Designing a minibinder against a Methylobacterium DUF6883 protein

An exposed tryptophan lies on one strand of the target, a DUF6883 domain-containing protein from Methylobacterium, with acidic residues close by. The second helix of a 63-residue minibinder runs across it. All structures and changes in binding described here come from computation, not experiment.

Target sequence: MFSDGERRRAYVPLAKVTRYLPCLDNGPEAAAKAAFFVRFGFDPRRPEDLIVALQRPATENSIREIWSDEWGLHFEVEGPLLTPDGRAPKTRTSWMQAHERMSPPRLITAFPI

Starting binder: QKFSKKEEKKVFKEYKKEFIEEMGYSSEDAEDATYYMLSKLRKYRGNPKDFLKKMYEKMYAYF

Backbone model:
């Protein structure tokens, strides 16, 4: 279903990170998200480090589930999120490739497990 | 247990609004999060409101 090549092209939209991580002064919700990643050692002035860290699971961690629905074709992986502080929390990431598009799979959500 | 298509549309609108207003998500990120929740709800066999609440709270941690 998803080839290694397609998973290798999976991407994290830049805005998905930059809306939140550099926004320590932008109200309690954005500050809480930024503080969460800062606790793992991510620098809010270097959002690209978090983007790279979130992209690695798409190819490096084990697929937990693959499914298709009217929104698209999905795969979901679980495993360590490599963090600058080395704690590598176990994280689920979910990825989707829209049916109407030729675009690579993109990150939908990530959360600790 | 399962929601009708009409109920799913209502839940989609309500949770998308929650992600935007309460968690500061963009419209696109809120759509993504709500789609993921609904895709998981379709396979869930327990109480749908409990599932949605728990998943919503878990997803607050990252995005």
């Amino acid at each position: 279903m998803f080839s290694d090549g397609e998973r290798r092209r999976a991407y994290v939209p830049l805005a998905k990170v930059t809306r939140y991580l550099p926004c320590l002064d932008n109200g309690p919700e954005a500050a809480a998200k930024a503080a969460f990643f800062v606790r793992f050692g991510f620098d809010p002035r270097r959002p690209e480090d978090l983007i790279v860290a979130l992209q690695r699971p798409a190819t490096e961690n084990s697929i937990r589930e693959i499914w298709s629905d009217e929104w698209g074709l999905h795969f979901e992986v679980e495993g360590p999120l490599l963090t600058p502080d080395g704690r590598a929390p176990k994280t689920r990431t979910s990825w989707m490739q829209a049916h109407e598009r030729m675009s690579p799979p993109r990150l939908i959500t990530a959360f600790p497990i | 247990q399962k929601f009708s298509k009409k109920e799913e549309k209502k839940v989609f609108k309500e949770y998308k609004k929650e992600f935007i207003e309460e968690m500061g998500y963009s419209s696109e990120d809120a759509e993504d999060a709500t789609y993921y929740m609904l895709s998981k709800l379709r396979k869930y066999r327990g109480n749908p409101k409990d599932f949605l609440k728990k998943m919503y709270e878990k997803m607050y941690a990252y995005f």

Every mutation is in the binder, and each variant is built on and compared with the running best, initially the starting design.

1. Binder S39 rests against that tryptophan, the target's W67. What does S to M at position 39 do? Predicted binding is greatly reduced, and no reliable bound arrangement emerges. There is probably too little room here for methionine.

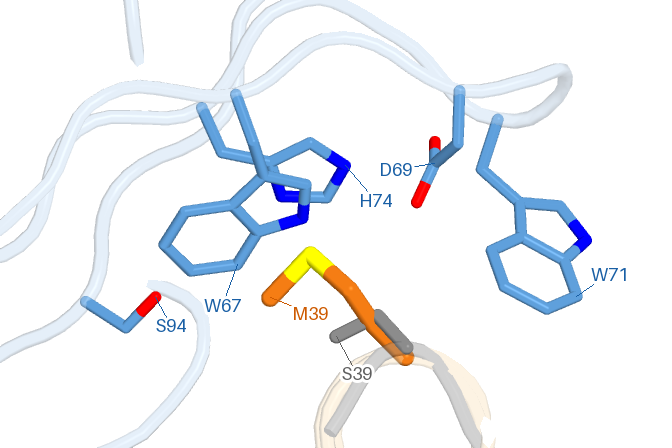
S to M at position 39 near target W67, D69 and W71, with the old side chain gray, the new one orange and target residues blue. The close-ups each come from a single predicted structure, whose polar contacts are dashed; the text follows the consensus of the predictions, so the two can differ.

2. Binder K43, on helix 2, forms a salt bridge with target E65. Does K to R at position 43 matter? It does: predicted binding is improved, and the mutation is carried forward. Arginine keeps the bridge and leans on target E65 and W67, while binder S39 gains hydrogen bonds to target W67 and D69. The benefit may come from better local seating rather than charge.

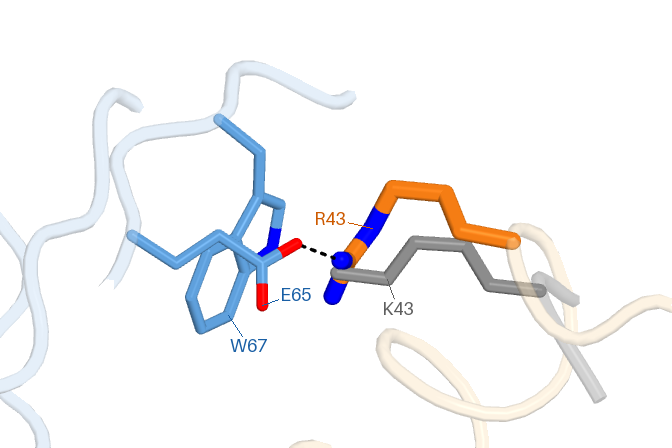
K to R at position 43, beside target E65 and W67.

3. Binder E21, on helix 1, has no stable target contact, whereas Y36 lies against target W67, S94, T109 and F111 and hydrogen-bonds to E76 and R92. What follows from E to A at position 21 with Y to G at position 36? Predicted binding is sharply reduced, with no dependable pose. Losing the tyrosine is the likelier cause, and glycine also weakens helices, but neither mutation is tested alone.

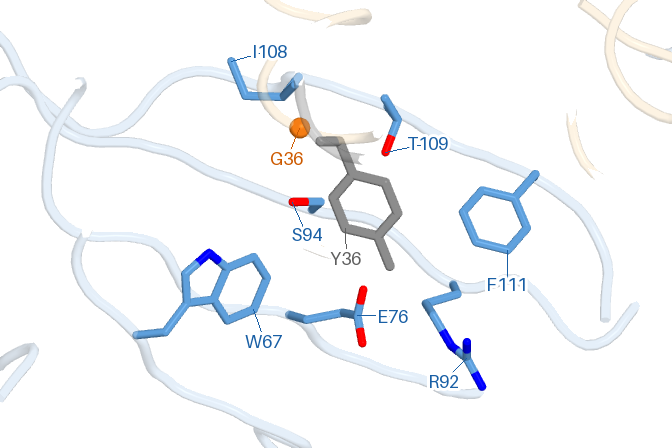
Y to G at position 36, among target W67, E76, R92 and T109.

4. The binder's terminal F63 nestles among target K16, Y20, F37, L54 and L107, with backbone hydrogen bonds to T109 and A110. How does F to Y at position 63 fare? Predicted binding is reduced. Tyrosine touches only target Y20, suggesting that its hydroxyl is poorly accommodated in this largely nonpolar pocket.

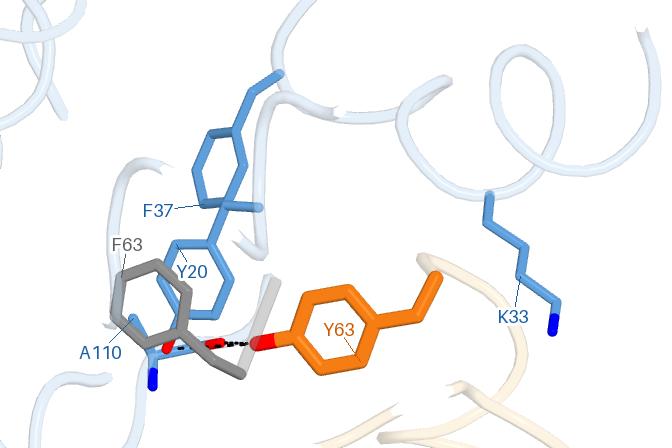
F to Y at position 63, with target Y20, F37 and A110.

5. Binder D32, on helix 2, pairs with target K16 and R106 and touches I108. What comes of D to R at position 32? The result is greatly reduced predicted binding and no trustworthy pose. A long, positive side chain is probably repelled by the aspartate's former partners.

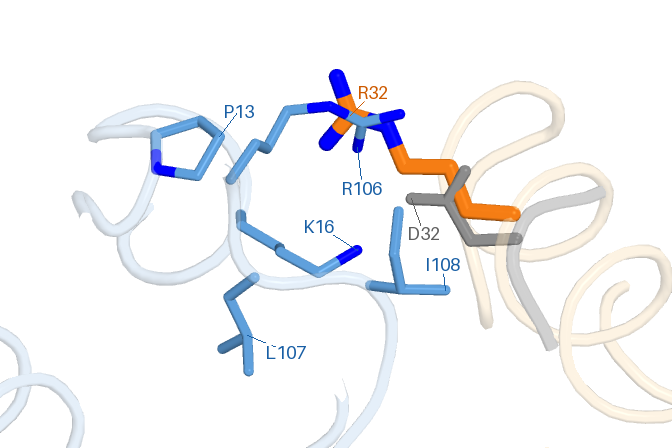
D to R at position 32, near target K16, R106 and I108.

6. In the running best, binder S39 hydrogen-bonds to target W67 and D69. What about S to F at position 39? Predicted binding is severely reduced, and the complex cannot be placed with confidence. Like methionine, phenylalanine lacks the hydroxyl and likely crowds a close approach between helix and target.

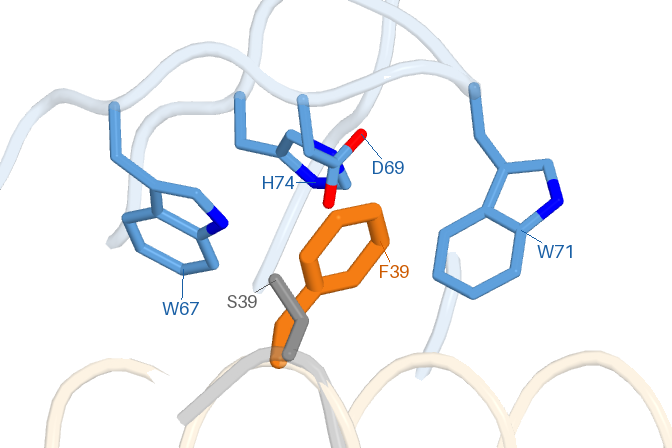
S to F at position 39, near target W67, D69 and H74.

7. Binder Y35 hydrogen-bonds to target D69 and contacts W71, H74 and M96, while F63 fills its pocket. What happens with Y to R at position 35 and F to W at position 63? Predicted binding is essentially unchanged, so neither is kept. Arginine touches target W71 and bridges to E100. Tryptophan retains much of the pocket packing but loses the backbone bonds to target T109 and A110. Gains and losses may cancel.

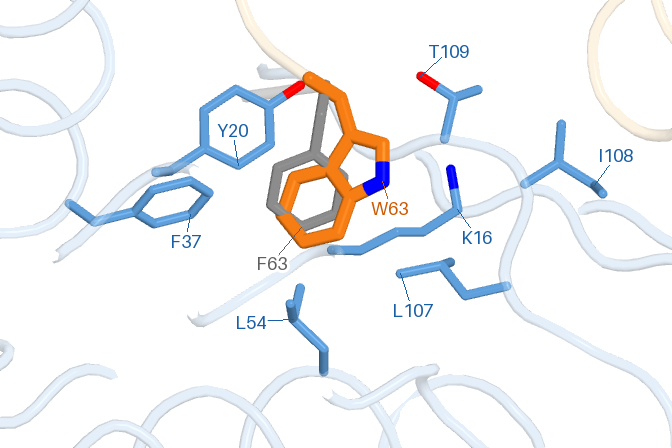
F to W at position 63, among target K16, Y20, L54 and L107.

8. Binder D32 still holds its salt bridges to target K16 and R106. How does D to H at position 32 compare? Predicted binding is heavily reduced, without a credible pose. Histidine is mostly neutral, so removing the negative charge may be damaging enough, though added bulk could contribute.

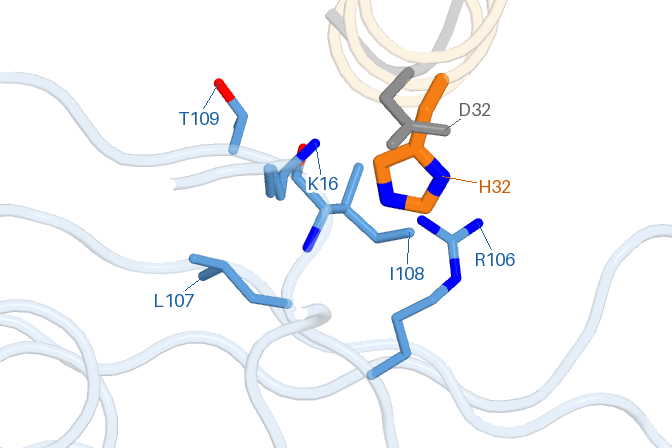
D to H at position 32, near target K16, R106 and I108.

9. Binder Y35 reaches target D69, W71, H74 and M96 from helix 2. What is the effect of Y to H at position 35? Predicted binding is improved, and this variant becomes the running best. Histidine stays against target W71 and M96 and now hydrogen-bonds to W71. A compact polar ring seems to fit beside this loop.

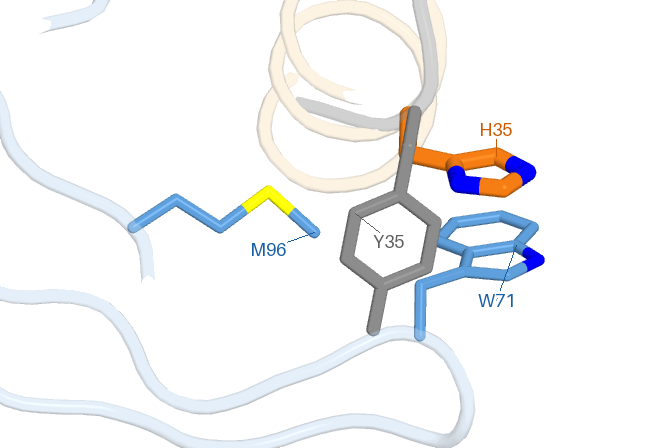
Y to H at position 35, beside target W71 and M96.

10. Binder M23, on helix 1, meets target R19 through a backbone hydrogen bond. Does M to L at position 23 make a difference? Hardly: predicted binding is about unchanged, and methionine stays. Leucine rests against target R19 instead, apparently an even trade.

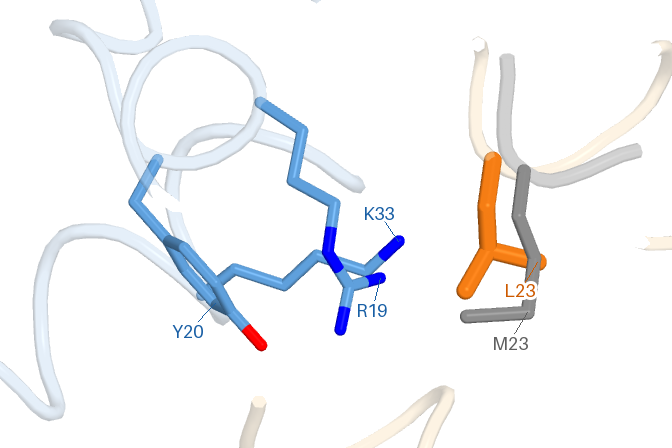
M to L at position 23, near target R19 and Y20.

11. Binder Y62, in the tail, lies on target F111 and P112. Where does Y to L at position 62 lead? It leaves predicted binding practically unchanged and is not adopted. Leucine touches target F36 and P112, so this nonpolar surface seems not to require a ring.

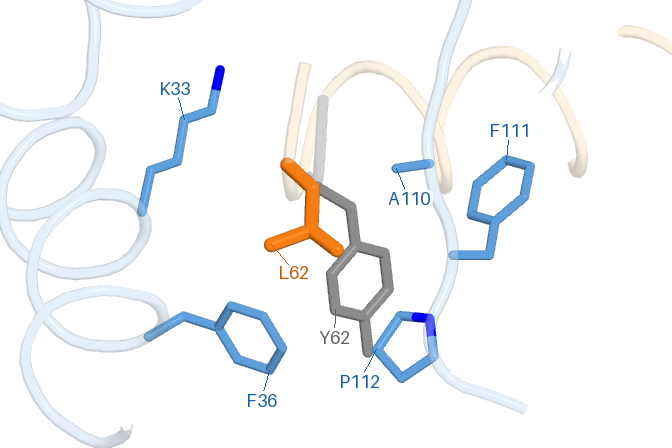
Y to L at position 62, with target F36, F111 and P112.

12. Binder K40 bridges to target E65 and E76 and touches W67, but sits near the positive R64. Binder Y60 contacts target E29 and makes a backbone hydrogen bond to K33. What do K to Q at position 40 and Y to D at position 60 do together? Predicted binding is roughly unchanged, and the running best stands. Glutamine keeps target W67 and hydrogen-bonds to E76, while aspartate pairs with target R19. That pairing and reduced repulsion may offset the lost bridges.

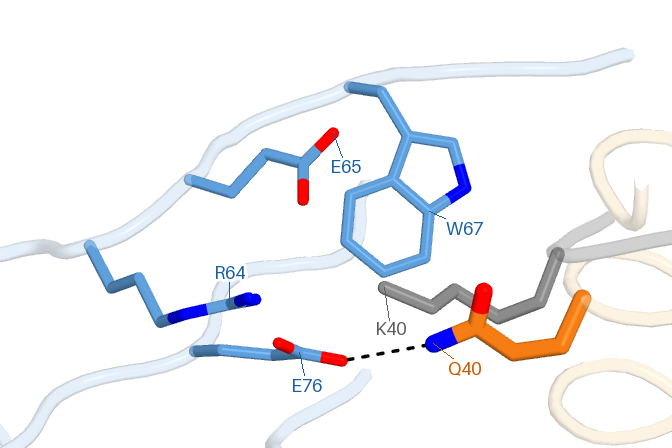
K to Q at position 40, among target R64, E65, W67 and E76.

13. Binder R42, on helix 2, forms a salt bridge with target E70 and leans on W71. What results from R to M at position 42? Predicted binding is greatly reduced. Methionine finds no lasting contact and the binder shifts, suggesting that arginine anchors the helix to this target loop.

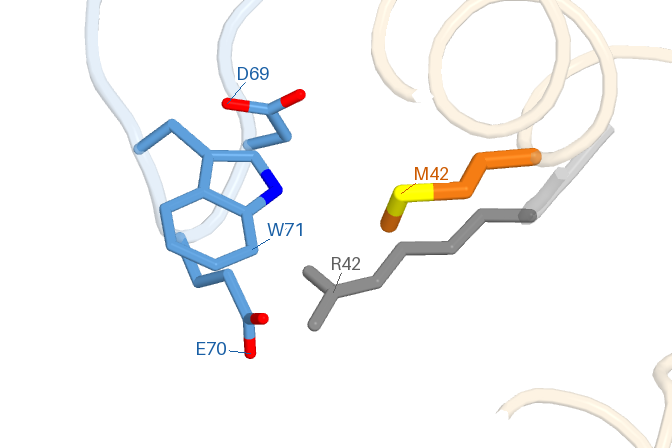
R to M at position 42, near target D69, E70 and W71.

14. Binder A33 grazes target I108, and F63 is now modelled against target K16, V17, F37, L50, L54, L107 and A110. What about A to S at position 33 with F to I at position 63? Together they give improved predicted binding, and both are carried forward. Serine only brushes target K16 and I108. Isoleucine contacts target K16, Y20, F37 and A110, keeping the backbone bond to T109 and adding one to A110. It may seat the tail better, but neither mutation can be credited separately.

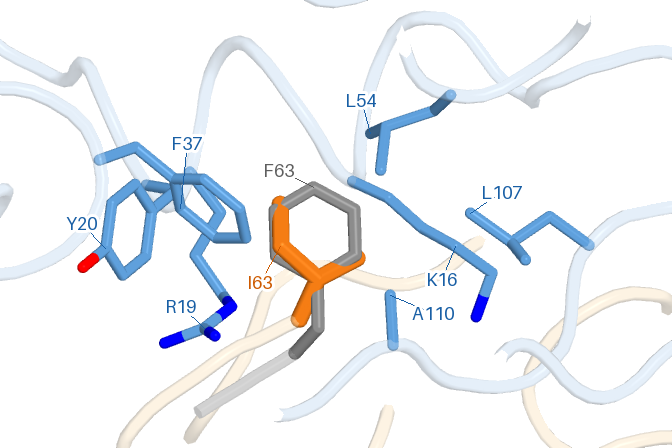
F to I at position 63, among target K16, Y20, F37 and A110.

15. Binder D32 now pairs with target R101 and R106 and touches M96. How does D to R at position 32 fare in this setting? Again predicted binding is drastically reduced, with no convincing pose. The partners have changed somewhat but remain positive, so repulsion is still the likely reason.

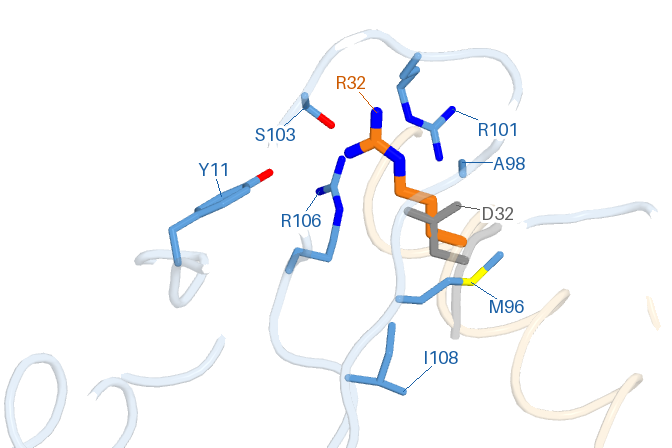
D to R at position 32, near target M96, R101 and R106.

16. Binder H35 hydrogen-bonds to target W71 and lies against both W71 and M96. What does H to S at position 35 bring? Predicted binding is reduced. Serine still touches both residues but loses the hydrogen bond, and it probably covers them less fully.

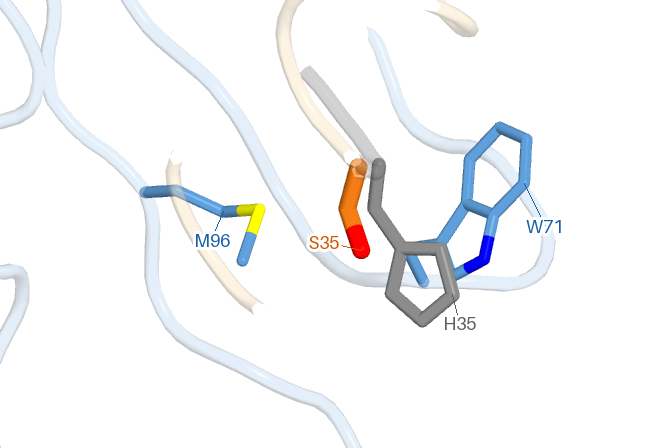
H to S at position 35, beside target W71 and M96.

17. On helix 3, binder K58 rests on target F111, while M59 contacts target I108 and T109 and makes a backbone hydrogen bond to R19. What follows from K to I at position 58 and M to L at position 59? The pair shows reduced predicted binding. Isoleucine keeps target F111, but leucine retains only T109, and binder I63 loses its backbone bond to target A110. Either branched side chain might disturb the tail.

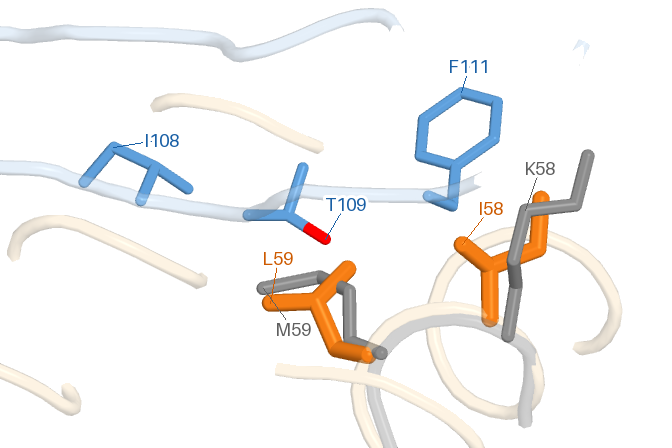
K to I at position 58 and M to L at position 59, with target I108, T109 and F111.

18. Binder R43 forms a salt bridge with target E65. What does R to E at position 43 do? Predicted binding is nearly unchanged, and arginine stays. Glutamate sits close to the like-charged target E65 at little apparent cost. The bridge thus seems dispensable, and the contacts do not fully explain the preferences here.

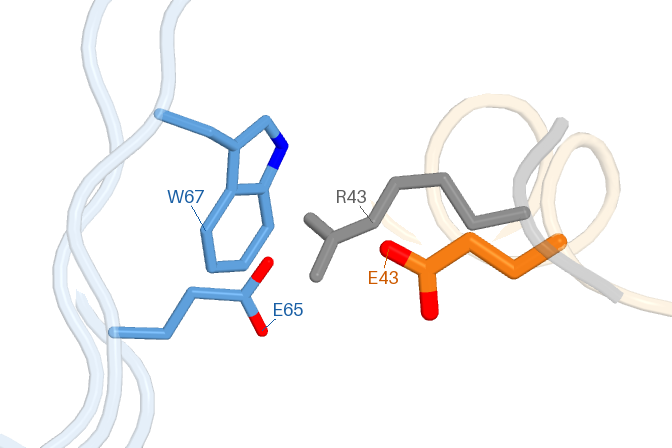
R to E at position 43, beside target E65 and W67.

The overall best is variant 14, whose predicted binding is greatly improved over the start, with a confidently modelled interface. It carries A to S at position 33, Y to H at position 35, K to R at position 43 and F to I at position 63.

Final binder: QKFSKKEEKKVFKEYKKEFIEEMGYSSEDAEDSTHYMLSKLRRYRGNPKDFLKKMYEKMYAYI

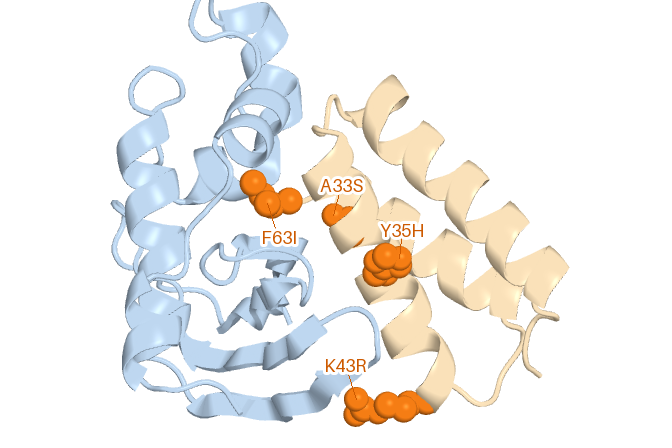
The final complex, with the target pale blue, the binder pale orange and side chains that differ from the start as orange spheres.

The predictions favor an interface carried by helix 2 and the tail. On the helix, they favor aspartate at position 32 facing the target's basic patch around R106, histidine at 35 against target W71 and M96, and probably tyrosine at 36 against target W67 and E76. Position 39 suits a small serine bonding to target W67 and D69, and position 42 an arginine reaching target E70. In the tail, position 63 suits a hydrophobic side chain near target F37, with the backbone bonded to T109 and A110. Positions 23 and 62 accept leucine, and 43 accepts either charge, although arginine outperforms lysine.

The predictions argue against arginine or histidine at 32, serine at 35, bulk at 39, methionine at 42 and tyrosine at 63. Glycine at 36 and the branched pair at 58 and 59 also look best avoided, though those mutations are tested only in combination.